A site made of exposed strand edges and nonpolar patches poses a double chemical problem: backbone groups need hydrogen-bond partners, while greasy side chains need shelter from water. Here the site belongs to a NIPSNAP domain-containing protein from Aeoliella mucimassa.

Target sequence: MGVESGEGYLSAFLLLRVHHDEPCFASIDSQLLLAFAGMPKLQLPKQPSGVLELRTYHSHSESKARRKIEMFNDGEITVFQKSGFDTVLFGESLYGPGLPHLTYLLAADDMESNKANWNTFINHPEWKAMKDLPKYADTVTNIEKVYLAPTAFSEV

The starting design, an 89-residue minibinder, pairs its first and third strands with the target's backbone.

Starting sequence: MAIILGFDIDDDDGNVNNRLFIFGPGGSLVFILNISFAKNATPEQKIKVYEEAIKELEEMIKEAKSPEDKMALKAVIKQLEEMIKELKQ

All structures, and all verdicts on whether a replacement helps, harms or preserves binding, come from computation rather than measurement. Each variant is built on, and compared with, the best design so far. Residues belong to the binder unless labelled as the target's.

## Variant 1

Q: Loop residue G26 has no stable target contact. What does G26D do?

A: The variant ranks higher, and G26D is carried forward. D26 grazes target K41, so attraction between opposite charges may contribute.

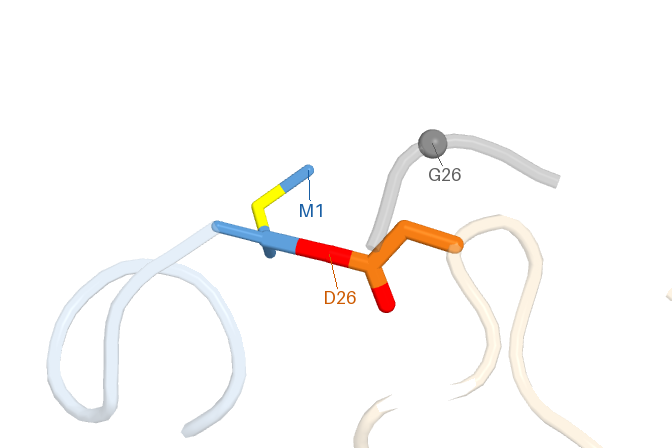
G26D near target M1, with the old residue gray, the new orange and the target blue. These views use one predicted model apiece and draw its polar contacts as dashes; the discussion ignores those that don't recur across predictions.

## Variant 2

Q: M1 opens the first strand, lying against target V156 and pairing with its backbone. How does M1F fare?

A: Predicted affinity decreases sharply. F1 loses hold of the target, and F31 leaves target F13 and L32. The ring may be hard to accommodate in this particular design.

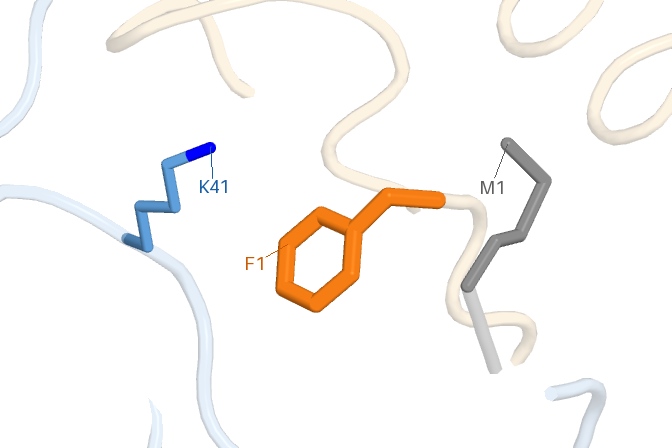
M1F near target K41, with the old binder overlaid on the new pose.

## Variant 3

Q: Third-strand F31 contacts target F13, S30, Q31 and L32. In the helices, E52 brushes target H20 and D69 meets target Y9. What follows from F31I, E52A and D69T?

A: The variant ranks far lower. I31 retains only target F13, A52 makes no stable contact, T69 stays on target Y9, and the binder shifts. Losing the broad ring may matter, but no replacement is isolated.

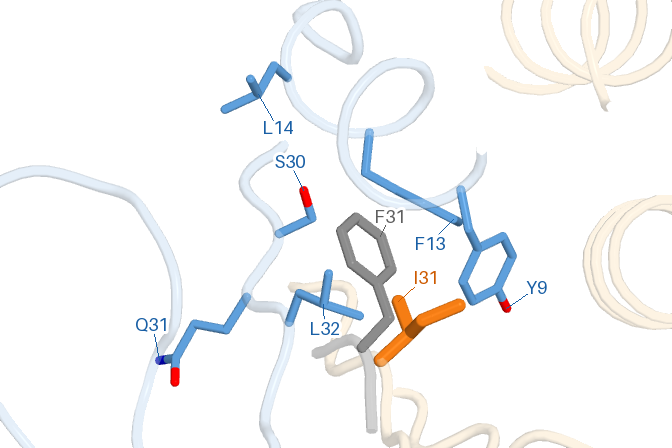
F31I among target Y9, F13, S30, Q31 and L32.

## Variant 4

Q: Loop residue D10 lightly touches target Y147. What is the effect of D10K?

A: It is predicted to weaken binding greatly. K10 has no lasting contact, the binder moves, and M1 and A2 detach from target V156 and L44. Reversing a charge may unsettle this aspartate-rich loop and the strand preceding it.

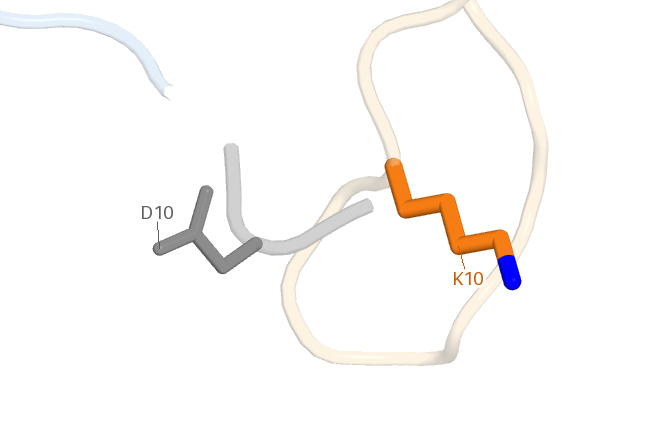
D10K, with the old binder overlaid on the new pose and no target residue close enough to draw.

## Variant 5

Q: First-strand F7 rests on target A149 and T151, loop residue S28 pairs with target A35, and third-strand F37 covers target A26. How do F7A, S28F and F37M fare?

A: Predicted affinity decreases. A7 and F28 keep their backbone hydrogen bonds, but A7 loses the ring's packing and M37 only skims target F25 and A26. Reduced nonpolar burial is a plausible cause.

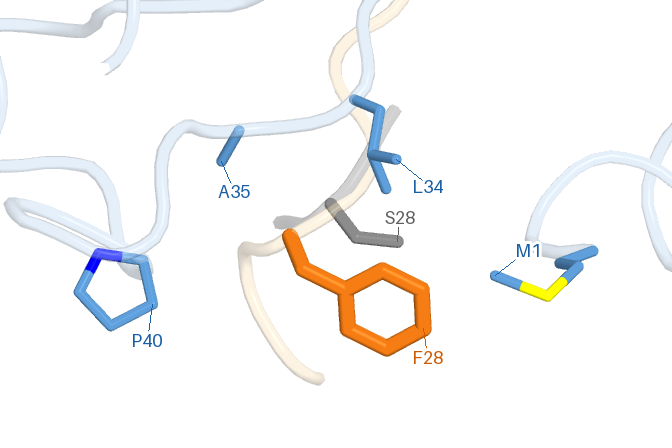
S28F near target L34, A35 and P40.

## Variant 6

Q: Second-strand F23 sits against target L42, V88 and L89, while third-strand L33 and F37 meet target I28 and A26, respectively. What do F23T, L33F and F37M do?

A: The variant ranks much lower. F33 reaches target I28 and S30, but T23 has no stable contact, M37 makes only glancing ones, and the binder shifts. Threonine is probably too small and polar to cover the patch beneath F23, though the other replacements may share the blame.

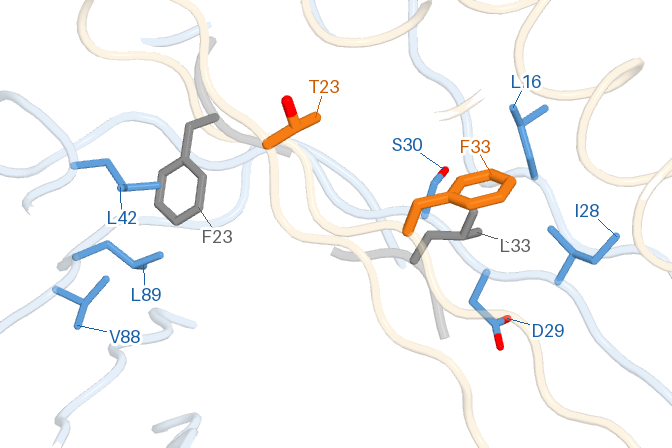
L33F and F23T with target I28, S30, L42, V88 and L89.

## Variant 7

Q: F31 spans target F13, S30, Q31 and L32. What happens with F31L alone?

A: The variant is predicted to bind more weakly. L31 reaches only target F13, as isoleucine does. This suggests that the position needs phenylalanine's shape as well as its nonpolar character.

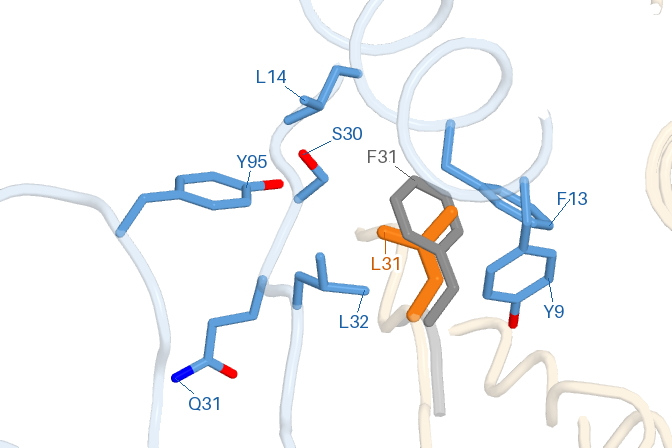
F31L among target F13, S30, Q31 and L32.

## Variant 8

Q: Loop residue G24 and second-helix A72 both graze target Y9, and first-helix E52 brushes target H20. How do G24L, E52P and A72L fare?

A: Predicted affinity increases, and all three join G26D in the best design so far. L24 rests on target Y9 and L72 on target Y9 and F13, while P52 has no lasting contact. The leucines probably shelter these aromatic rings from water, but no single replacement can be credited.

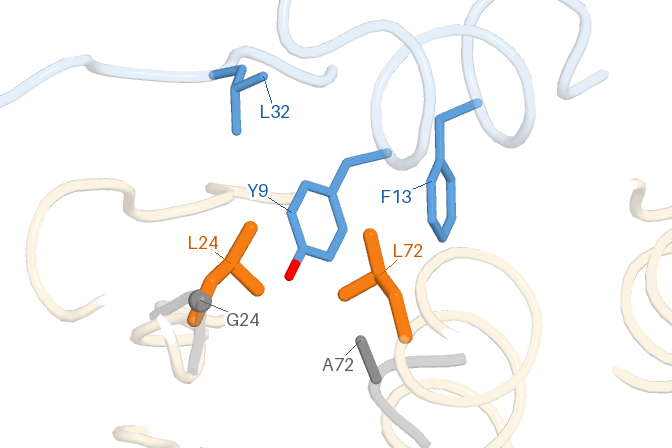
A72L and G24L near target Y9, F13 and L32.

## Variant 9

Q: M1 and S28 pair with the backbone of target V156 and A35, respectively, and second-helix K74 has no stable contact. What follows from M1F, S28F and K74E?

A: The variant ranks lower. Both pairings survive, F1 leans on target V156 and F28 on target L34, and E74 stays clear. However, L29, E68 and D69 lose contacts with target Y9, which may outweigh the gains.

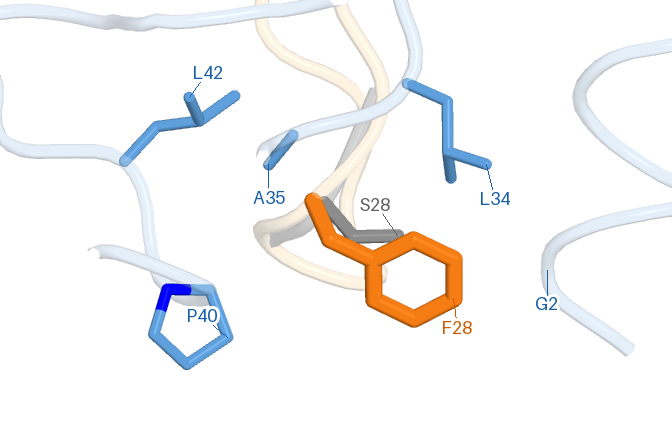
S28F beside target L34, A35, P40 and L42.

## Variant 10

Q: M1 pairs with target V156, F31 lies against target F13 and S30, and P52 has no regular partner. What do M1F, F31H and P52A do?

A: Together they are predicted to weaken binding. F1 keeps its pairing, H31 meets target F13 and L32, and A52 remains unengaged, while L29 and L57 leave target Y9 and L16. Histidine's more polar ring may suit this patch poorly, though M1F could also contribute.

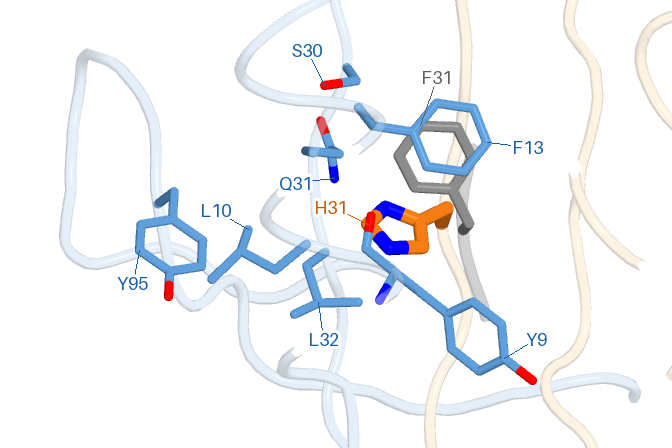
F31H among target Y9, F13, S30 and L32.

## Variant 11

Q: Loop residue D11 makes no lasting target contact. How does D11K fare?

A: Predicted affinity decreases steeply. K11 finds no partner either, and M1 and I3 lose their backbone bonds to target V156 and S154. Local contacts do not explain this, but as with D10K, the loop's charge or shape may matter.

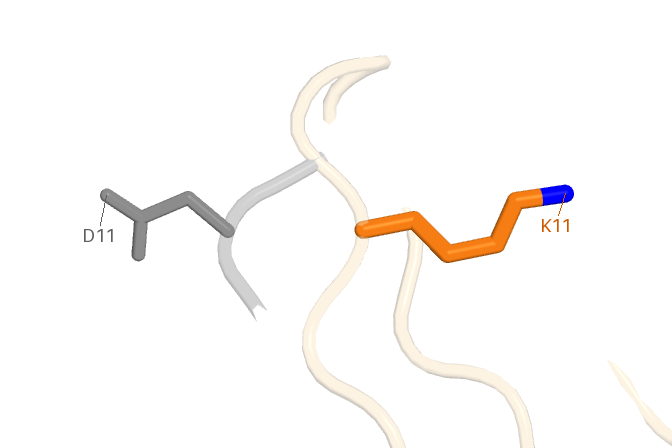
D11K, with the old binder overlaid on the new pose and no target residue near enough to draw.

## Variant 12

Q: On the first strand, M1 pairs with target V156 and L5 with target T151 and A152. First-helix V49 touches target H20 and F25. What is the effect of M1S, L5T and V49N?

A: The variant is predicted to bind more weakly. S1 and T5 add hydrogen bonds to the same partners, and N49 forms one with target H20, but L29, F31 and L33 lose packing. Polar groups already bond well with water, so the new bonds may not repay the lost burial.

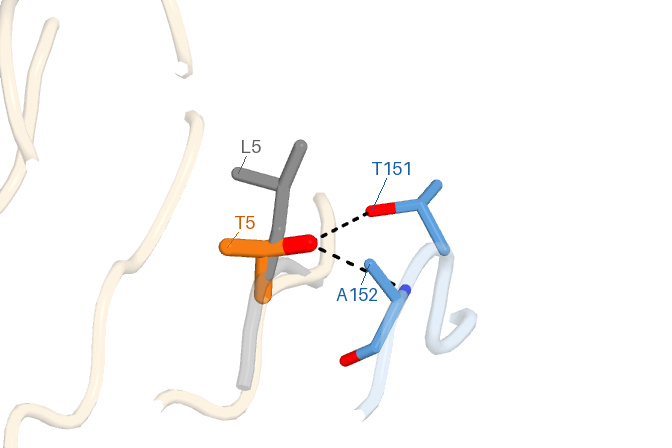
L5T beside target T151 and A152.

## Variant 13

Q: Loop residues G27 and S28 pair with target L42 and A35, and third-strand S36 with target S27. How do G27Y, S28E and S36E fare?

A: The variant ranks lower. Both glutamates keep their pairings, and E36 adds a hydrogen bond to target S27. Y27 leans on target L42 but loses the backbone bond, which may depend on glycine's flexibility.

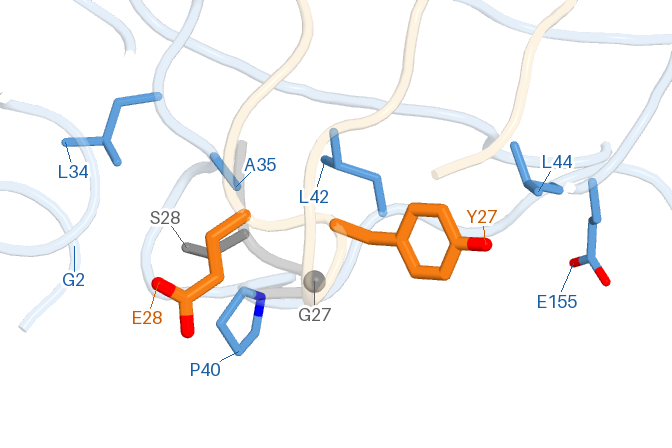
G27Y and S28E near target L34, A35, P40 and L42.

## Variant 14

Q: Loop residue I9 covers target Y147, L148 and A149, L24 meets target Y9, and third-strand L29 contacts target Y9, L32 and L34. What follows from I9K, L24K and L29D?

A: Predicted affinity decreases greatly. The binder cannot be placed reliably, so its new contacts are unknown. Putting three charges against largely nonpolar surfaces is probably too costly.

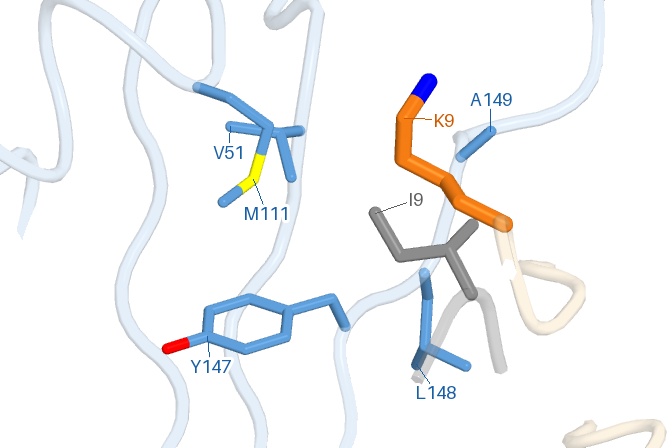
I9K near target Y147, L148 and A149.

## Variant 15

Q: L24 touches target Y9, L33 target I28, and L72 target Y9 and F13. What do L24M, L33H and L72G do?

A: The variant is predicted to bind far more weakly. M24 only skims target Y9, and G72 loses contact. H33 trades target I28 for target F13 and a hydrogen bond to target S30. Uncovering target Y9 is a plausible cause, and glycine may also loosen the second helix.

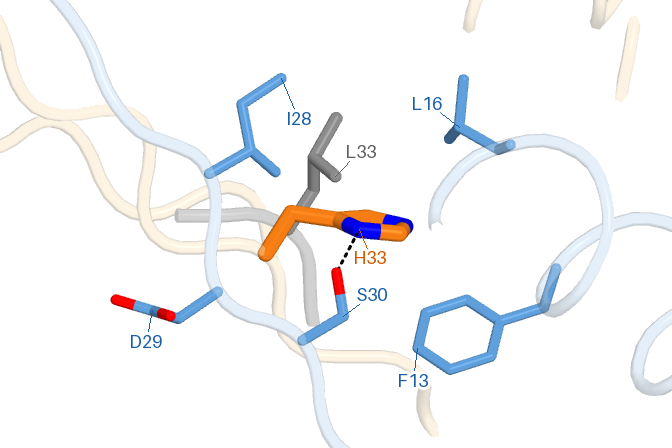
L33H among target F13, L16, I28 and S30.

## Variant 16

Q: First-strand D8 rests on target L148, L33 meets target I28, and first-helix K48 has no stable contact. How do D8H, L33Y and K48Q fare?

A: The variant ranks far lower. H8 merely brushes target Y147 and L148, Y33 contacts target L16 and I28, and Q48 grazes target F25. M1 and I3 lose their backbone pairing, as with D11K, so removing another aspartate may unsettle the first strand, although the bulkier Y33 could also contribute.

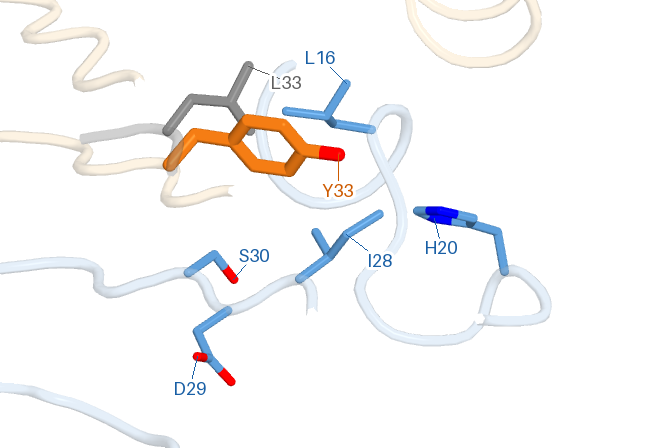
L33Y near target L16, H20, I28 and S30.

## The resulting design

The best design overall is variant 8, which carries G24L, G26D, E52P and A72L. It ranks higher than the starting design, and its interface is predicted with confidence.

Final sequence: MAIILGFDIDDDDGNVNNRLFIFLPDGSLVFILNISFAKNATPEQKIKVYEPAIKELEEMIKEAKSPEDKMLLKAVIKQLEEMIKELKQ

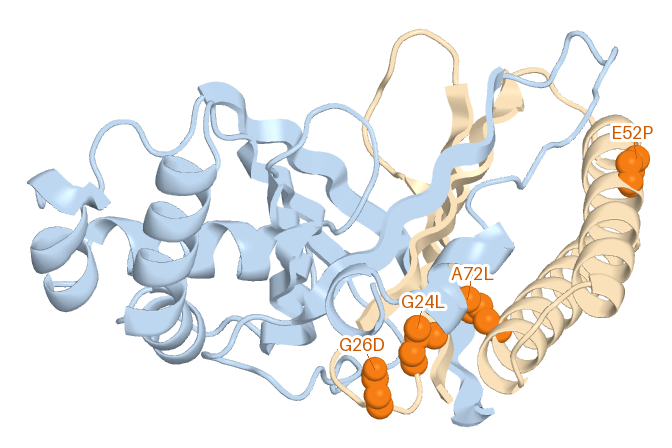
The whole final complex, with the target pale blue, the binder pale orange and side chains that differ from the start as orange spheres.

## What this target wants

The predictions favor a binder that pairs with both strand edges: residues 1 to 9 along target Y147 to V156, and residues 28 to 36 along target S27 to A35. Between them, F21 covers target L54, L105 and L148, and F23 covers target L42, L44, V88 and L89.

They also favor large nonpolar side chains at F7, I9, L29 and L33, and leucines at 24 and 72 over target Y9, although this evidence comes from combined replacements. Single replacements support phenylalanine over leucine at 31 and aspartate over glycine at 26.

The predictions argue against lysine at 10 or 11, phenylalanine at 1, and charged or shrunken side chains over the nonpolar patches. Extra side-chain hydrogen bonds appear to be a poor trade for lost packing or backbone pairing, such as that of G27 with target L42.